Tuning a nanobody against a RelE/ParE family toxin

The target is a bacterial RelE/ParE family toxin from a type II toxin-antitoxin system: MTWKIEYPYEDVEQFILKLPAGLSAKYFHLTDLMIEFGANLGMPHTKPMSTGLFELRVKGKEGIARVFYCTKVGKRIIMLHGFIKKTPKTPSKDLRKAERRFKEVKDET

The starting binder is a 118-residue nanobody: EVQLLESGGGEVQPGGSLRLSCAASGFTVSDSEMHWYRQAPGKQREWVSTILDDGDIYYAESVKGRFTISRDNAKNTLYLQMSSLRAEDTAVYYCARIDLDPPPSAVWGQGTLVTVKP

Backbone model:
């Protein structure tokens, strides 16, 4: 069966819905591939951060968005945190938020 | 019709080398975003390496320095040269083309088994 994408955090879903049109289109193209192909598409589109935690990398004419996500049993992809990239490095606050939410999701069954 | 066919897998001792091939038809490898993936028994598929149409190359950290991705435009073939092989490299290896132009698509082959004997 195909993979399923879940949005347990409302702020992430709202972030996706408010993306500029070009970034939004690229985001959904990538998630369409993840639904069929799985979570680990690979560079340049996804970057593994730690065991089970990934960064989706969305580049378009409006800029760059990053969305952290993880995987769970049953072919589930869980979107954890998204932000607009302003600098070459991921800000530590965004990574910490994603890691905290990763732990929350991993502790659930 | 777009098709990919992997070959070159087999059994090898630790520290050994193998060269995998991925013959493509129905499209031009040098104009495409091409990837290698692998899947060990009981594990999720793992990304291994990427070569882009402009020649940019990426590797997963676990294989960096040991594997080399390349292509031969005349033969329309993608390669993965594997060296310093380890037991954890045992897997079925797949090549794939990913196309993000609408509509986005991916095509992958049947896979070729690499077994690194203890």
């Amino acid at each position: 069966m195909t993979w399923k994408i879940e949005y347990p955090y409302e702020d992430v879903e709202q972030f996706i819905l408010k993306l500029p049109a070009g970034l939004s289109a690229k985001y959904f193209h990538l998630t369409d591939l993840m639904i069929e192909f799985g979570a680990n598409l690979g560079m340049p589109h996804t970057k593994p951060m730690s065991t089970g935690l990934f960064e989706l990398r969305v580049k378009g004419k409006e800029g760059i968005a990053r969305v952290f996500y993880c995987t769970k049993v049953g072919k589930r992809i869980i979107m954890l945190h998204g932000f607009i990239k302003k600098t070459p490095k991921t800000p530590s606050k965004d990574l910490r938020k994603a890691e905290r939410r990763f732990k929350e999701v991993k502790d659930e069954t | 019709e777009v098709q990919l066919l992997e070959s070159g897998g087999g059994e090898v001792q630790p520290g050994g080398s193998l060269r995998l091939s991925c013959a493509a038809s129905g499209f031009t490898v040098s104009d495409s975003e091409m990837h290698w993936y692998r899947q060990a028994p009981g594990k999720q598929r793992e990304w291994v390496s990427t070569i882009l149409d402009d020649g940019d190359i990426y590797y997963a950290e676990s294989v960096k320095g040991r594997f080399t991705i390349s292509r031969d435009n005349a033969k329309n073939t993608l390669y993965l040269q594997m060296s310093s092989l380890r037991a954890e490299d045992t897997a079925v290896y797949y090549c794939a083309r990913i196309d993000l132009d609408p509509p986005p698509s991916a095509v992958w082959g049947q896979g070729t088994l690499v077994t690194v004997k203890p």

The site combines a helical stretch of the target, including His29, Leu30, Leu33 and Phe37, with the loop from Asn40 to His45. The nanobody's CDR3 lies mainly against the helix, CDR1 and CDR2 meet the loop, and framework residues reach both. Numbering is sequential along each chain and follows no antibody scheme.

All structures and outcomes here are computed rather than measured, so read each binding effect as a prediction. Each mutant is built on, and compared with, the best design so far, called the incumbent.

1. What does L52I+L100F do to recognition of the target? Predicted recognition suffers badly. In the starting binder, Leu52 rests on target Pro44, while Leu100 nestles among target Leu30, Leu33 and His45. The mutant cannot be placed reliably. A phenyl ring may be too bulky at position 100, but neither mutation is tested alone.

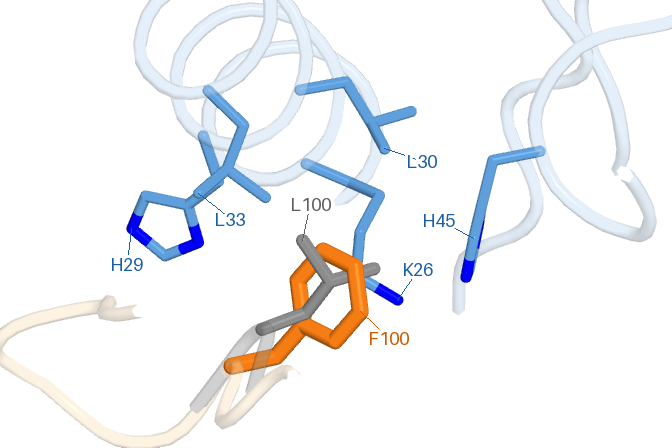
L100F is shown near target Lys26, His29, Leu30, Leu33 and His45, with the old side chain gray, the new one orange and target residues blue. Here and below, any dashes link polar atoms that lie close in one sampled model; the text counts only contacts that most of the models share.

2. How would you characterise the effect of D53E? Neutral: modelled binding is about the same, and the starting design stays. Neither acidic side chain makes lasting contact with the target from this CDR2 position.

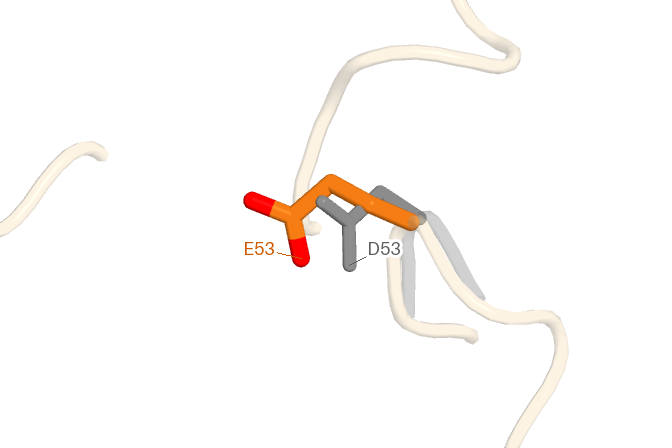
D53E has no target residue close enough to draw.

3. Does L52Q+I98L bind more tightly or more loosely than the incumbent? More tightly, by prediction, and both mutations carry forward. Binder Gln52 lies against target Pro44, as leucine did. In CDR3, Ile98 grazed target Leu33 and Leu41, whereas Leu98 has no consistent partner in this model. Framework Trp47 gains contact with target Leu41, which may reflect better seating, though neither mutation can claim the credit alone.

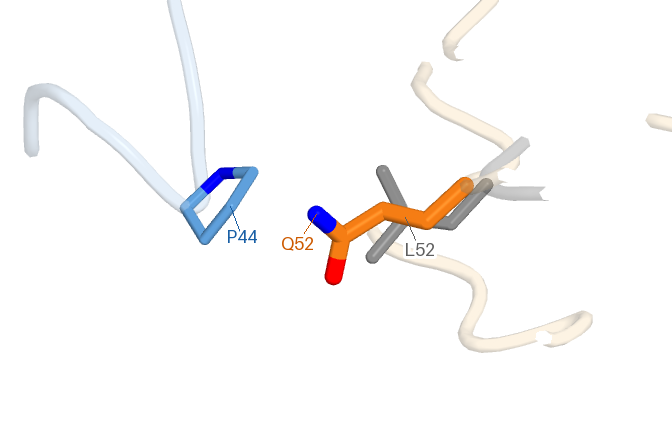
L52Q is shown beside target Pro44.

4. How does D99S affect recognition? Computed recognition improves, making this mutant the incumbent. Asp99 in CDR3 had no stable contact, and serine only brushes target Leu33. Neighbouring Leu100 gains packing against target His29, while framework Gln44 leaves target Trp3. Removing a charge near the hydrophobic helix face may help CDR3 settle.

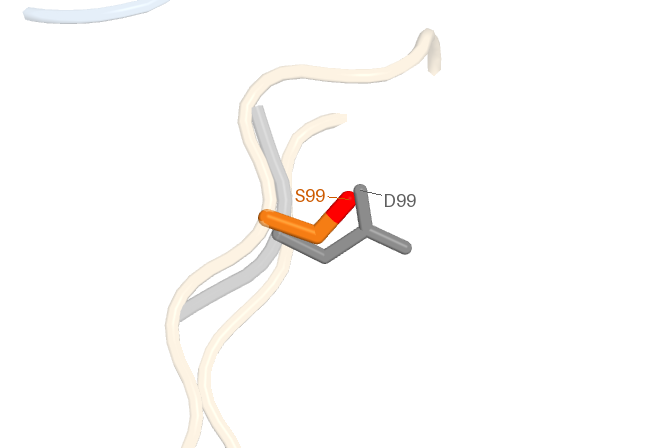
D99S appears with no target residue near enough to include.

5. Is P102D favourable for binding? It is predicted to be neutral and is not kept. Aspartate leans on target His29 just as proline did, and binder Gln44 regains target Trp3. This CDR3 contact apparently does not require proline's ring.

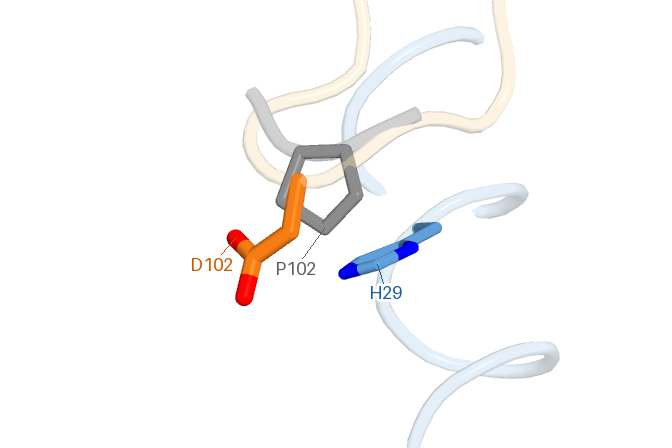
P102D is shown beside target His29.

6. Does E33H+H35I tighten or loosen the hold? It loosens the modelled hold and is dropped. In CDR1, Glu33 hydrogen-bonded to target His45 and packed against it; His33 meets target Pro44 instead. Binder His35 skimmed target Leu41 and Met43, while Ile35 skims only Leu41. Binder Leu98 picks up target Leu33, and Trp47 loses target Leu41. The missing hydrogen bond is a plausible cause, although the paired mutations leave that open.

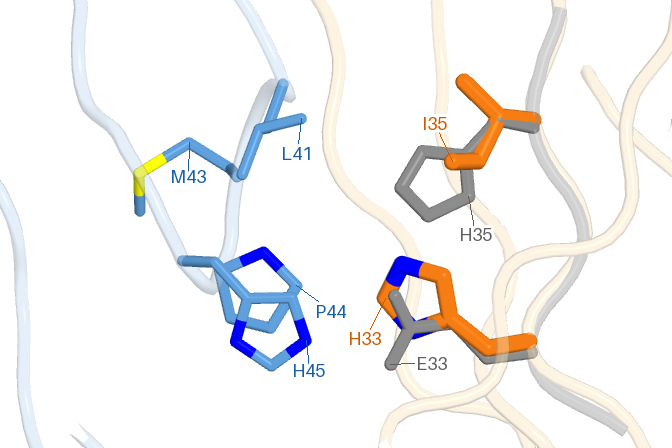
E33H+H35I is shown with target Leu41, Met43, Pro44 and His45.

7. What happens to recognition with T50M? It suffers in the prediction, so threonine stays. Thr50 in CDR2 hydrogen-bonds to the backbone of target Met43. Methionine, which has no hydroxyl, instead presses on target Pro44, and binder Gln52 loses its contact there. The new packing seems a poor trade for a polar anchor.

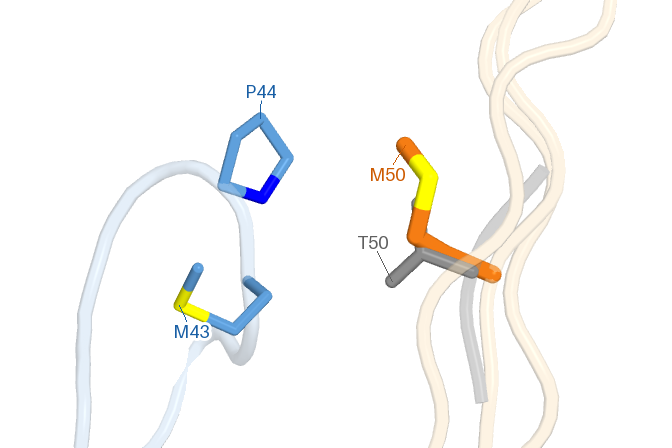
T50M is shown with target Met43 and Pro44.

8. How should we describe the effect of L100T? Neutral: expected binding hardly moves, and leucine is retained. Binder Leu100 packs against target His29, Leu30, Leu33 and His45, and its backbone hydrogen-bonds to His29. Threonine keeps that bond and packs against target Lys26, Leu30 and His45. Binder Leu98 takes up target Leu33, perhaps compensating, while Trp47 loses target Leu41.

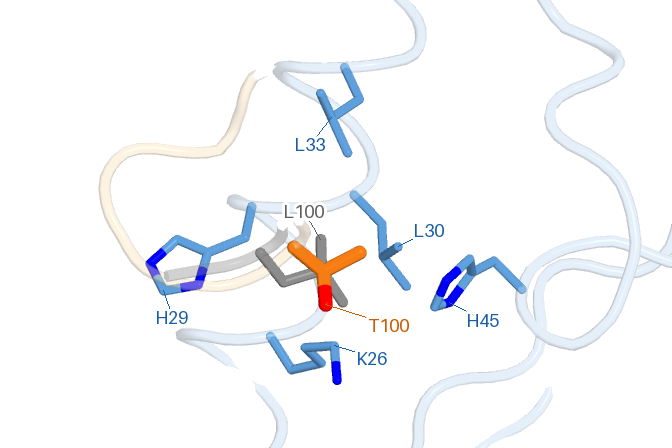
L100T is shown among target Lys26, His29, Leu30, Leu33 and His45.

9. Is L98H+S99L a tighter or looser binder? Far looser, according to the prediction, and it is discarded. In the incumbent, Leu98 sits against target Phe37 and Ser99 grazes target Leu33. The mutant has no dependable bound arrangement. A polar histidine beside that phenyl ring, extra bulk at position 99, or both could be responsible.

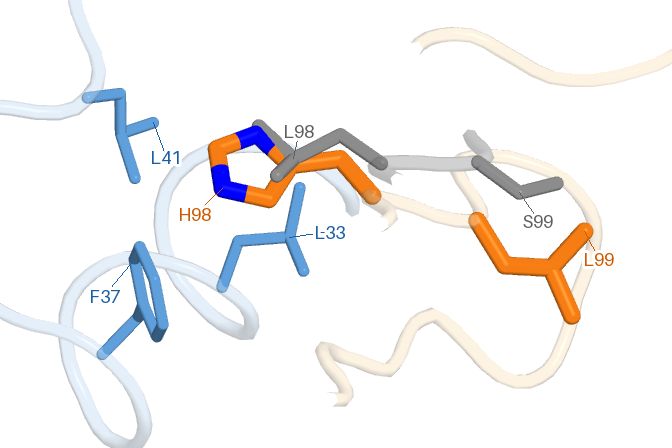
L98H+S99L is shown near target Leu33, Phe37 and Leu41.

10. How well is the target recognised after L100N? Much less well in the model, so the incumbent stands. Leucine's broad packing and backbone hydrogen bond give way to glancing contact with target Lys26 and His29, and binder Pro102 also loses His29. Since threonine is tolerated, this spot may need some nonpolar surface, which threonine's methyl group offers and asparagine's amide does not.

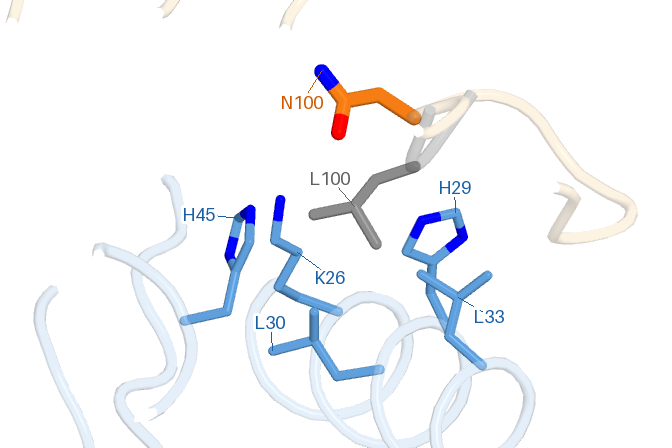
L100N is shown among target Lys26, His29, Leu30, Leu33 and His45.

11. What is the effect of Y58L on binding? Strongly unfavourable: predicted binding falls sharply, and tyrosine stays. Tyr58 in CDR2 covers target Met43 and Pro44, while the leucine mutant yields no trustworthy placement. A broad, flat ring probably fits this stretch of loop better than a shorter, branched chain.

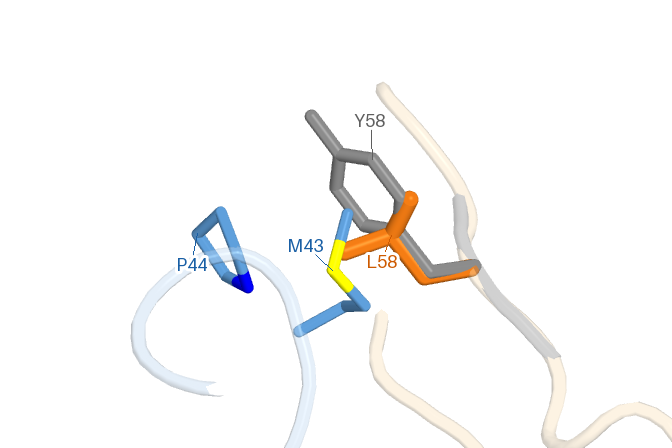
Y58L is laid onto the earlier design's pose, beside target Met43 and Pro44.

12. Does S99V bind more tightly or more loosely? Neither; it is expected to bind about as well, and serine remains. Valine brushes target Leu33 as serine does, though binder Leu100 loses its packing against target His29. This suggests that the earlier gain came from removing aspartate more than from adding a hydroxyl.

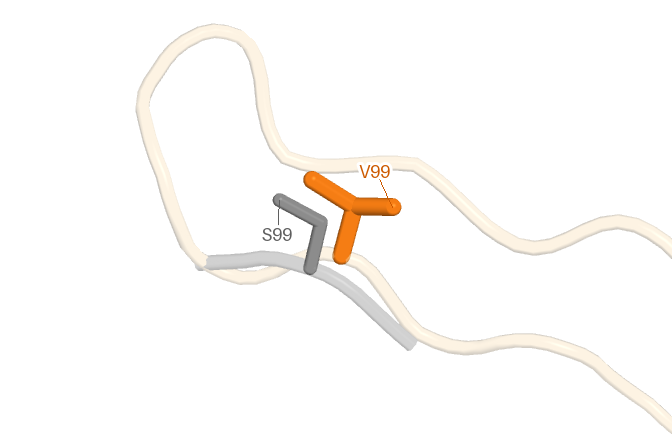
S99V has no target residue close enough to draw.

13. What does Q52M do to recognition? Computed recognition looks essentially the same, so glutamine stays. Both side chains rest on target Pro44. They are long and flexible, and their difference in polarity seems to matter little here.

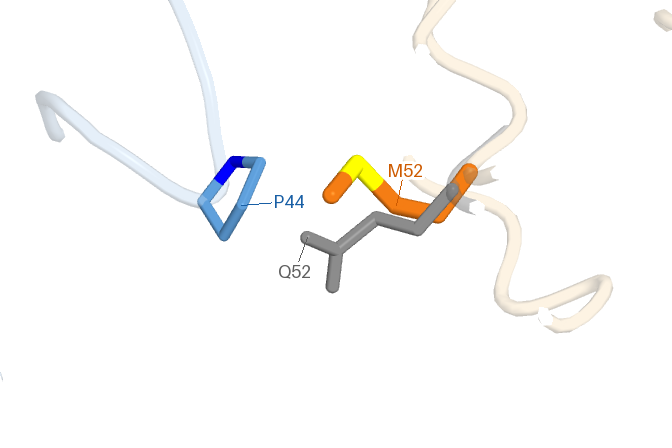
Q52M is shown beside target Pro44.

14. How would you characterise P102L+A106V? Neutral: modelled binding is about level, and neither mutation is kept. These CDR3 positions retain their partners, Leu102 on target His29 and Val106 on target Phe37. Binder Leu98 gains target Leu33 and His45, while Leu100 stops packing against target His29. The larger hydrophobic side chains together bring no evident benefit.

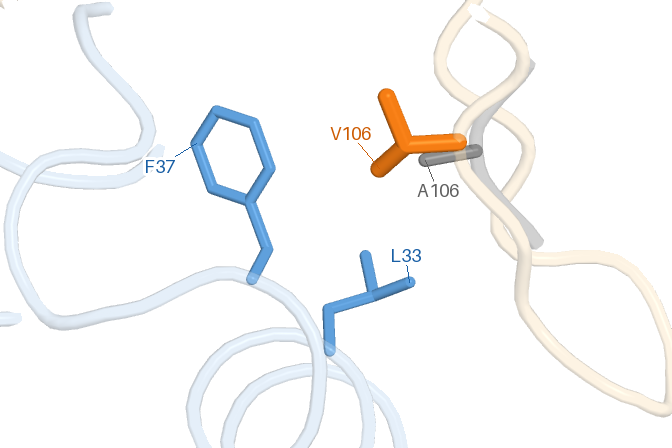
A106V is shown with target Leu33 and Phe37.

15. Does L98T strengthen or weaken the grip? It greatly weakens the predicted grip and is rejected. Binder Leu98 contacts target Phe37, whereas the threonine mutant finds no convincing position on the target. Both isoleucine and leucine support a modelled complex, so threonine is probably too small or too polar for this patch.

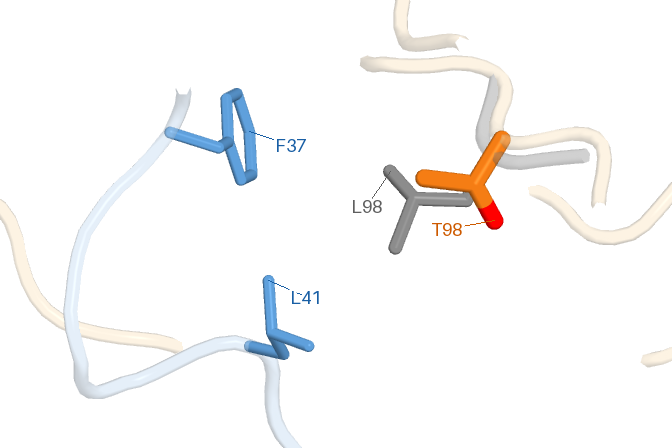
L98T is laid onto the earlier design's pose, near target Phe37 and Leu41.

16. How does recognition respond to P104F? It suffers heavily in the model, so proline stays. Pro104 in CDR3 touches target His29 and Leu33, but phenylalanine keeps only His29. Binder Leu100 also loses target Leu33, and Pro102 loses target His29. These wider losses suggest that the compact, rigid proline helps shape the loop.

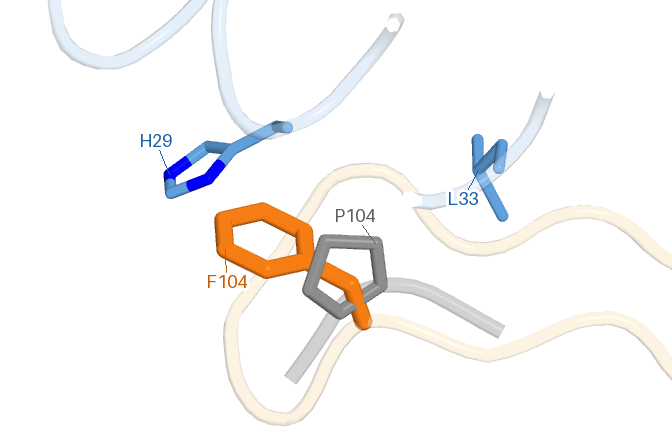
P104F is shown with target His29 and Leu33.

17. What effect does E33D have on binding? A very unfavourable one, by prediction, and glutamate is retained. Binder Glu33 hydrogen-bonds to and packs against target His45, which aspartate scarcely reaches. Framework Gln44 regains target Trp3 without making up the loss. The charge is unchanged, so side-chain length appears decisive.

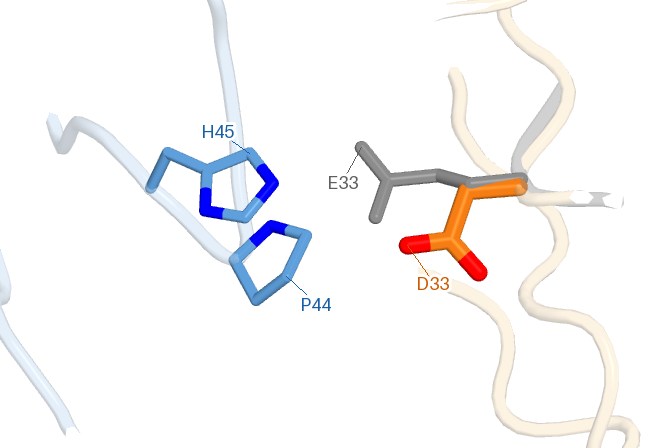
E33D is shown with target Pro44 and His45.

18. Does D54S bind more tightly or more loosely than the incumbent? More tightly, as computed, and it becomes the incumbent. Neither aspartate nor serine makes sustained contact with the target from this CDR2 position, so the contacts do not explain the gain.

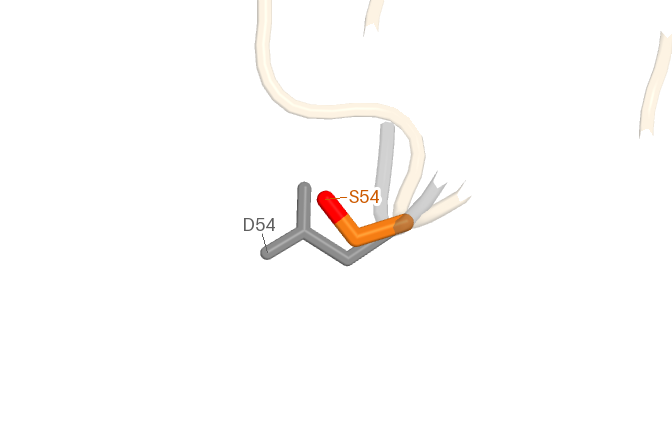
D54S appears with no target residue near enough to include.

The best design overall carries L52Q+D54S+I98L+D99S. It is predicted to bind far better than the starting nanobody, and its interface is modelled with confidence.

Its sequence is: EVQLLESGGGEVQPGGSLRLSCAASGFTVSDSEMHWYRQAPGKQREWVSTIQDSGDIYYAESVKGRFTISRDNAKNTLYLQMSSLRAEDTAVYYCARLSLDPPPSAVWGQGTLVTVKP

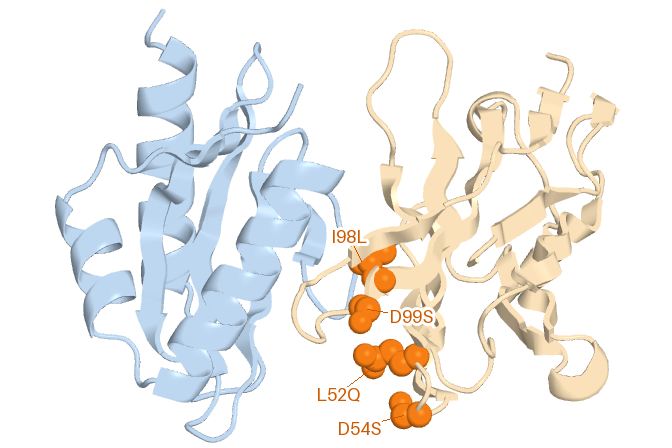
The final complex shows the target in pale blue, the binder in pale orange and side chains that differ from the start as orange spheres.

What does this target want from a binder? Along its loop, the predictions favor well-placed polar groups: binder Glu33 long enough to reach target His45, and the Thr50 hydroxyl for the backbone of target Met43. They also favor an aromatic Tyr58 over target Met43 and Pro44, with glutamine or methionine at binder position 52. Framework Tyr37, Arg45, Trp47 and Trp108 engage the target between Phe37 and Met43, though no mutant tests them.

Along the helix, the predictions favor a largely nonpolar CDR3, with leucine at 98, leucine or threonine at 100 and proline at 104, while position 102 is more forgiving. At the margins, they prefer serine to aspartate at binder positions 54 and 99, with valine equally acceptable at 99. They argue against shortening the binder's Glu33, trading Thr50 for methionine or Tyr58 for leucine, and placing threonine at 98, asparagine at 100 or phenylalanine at 104.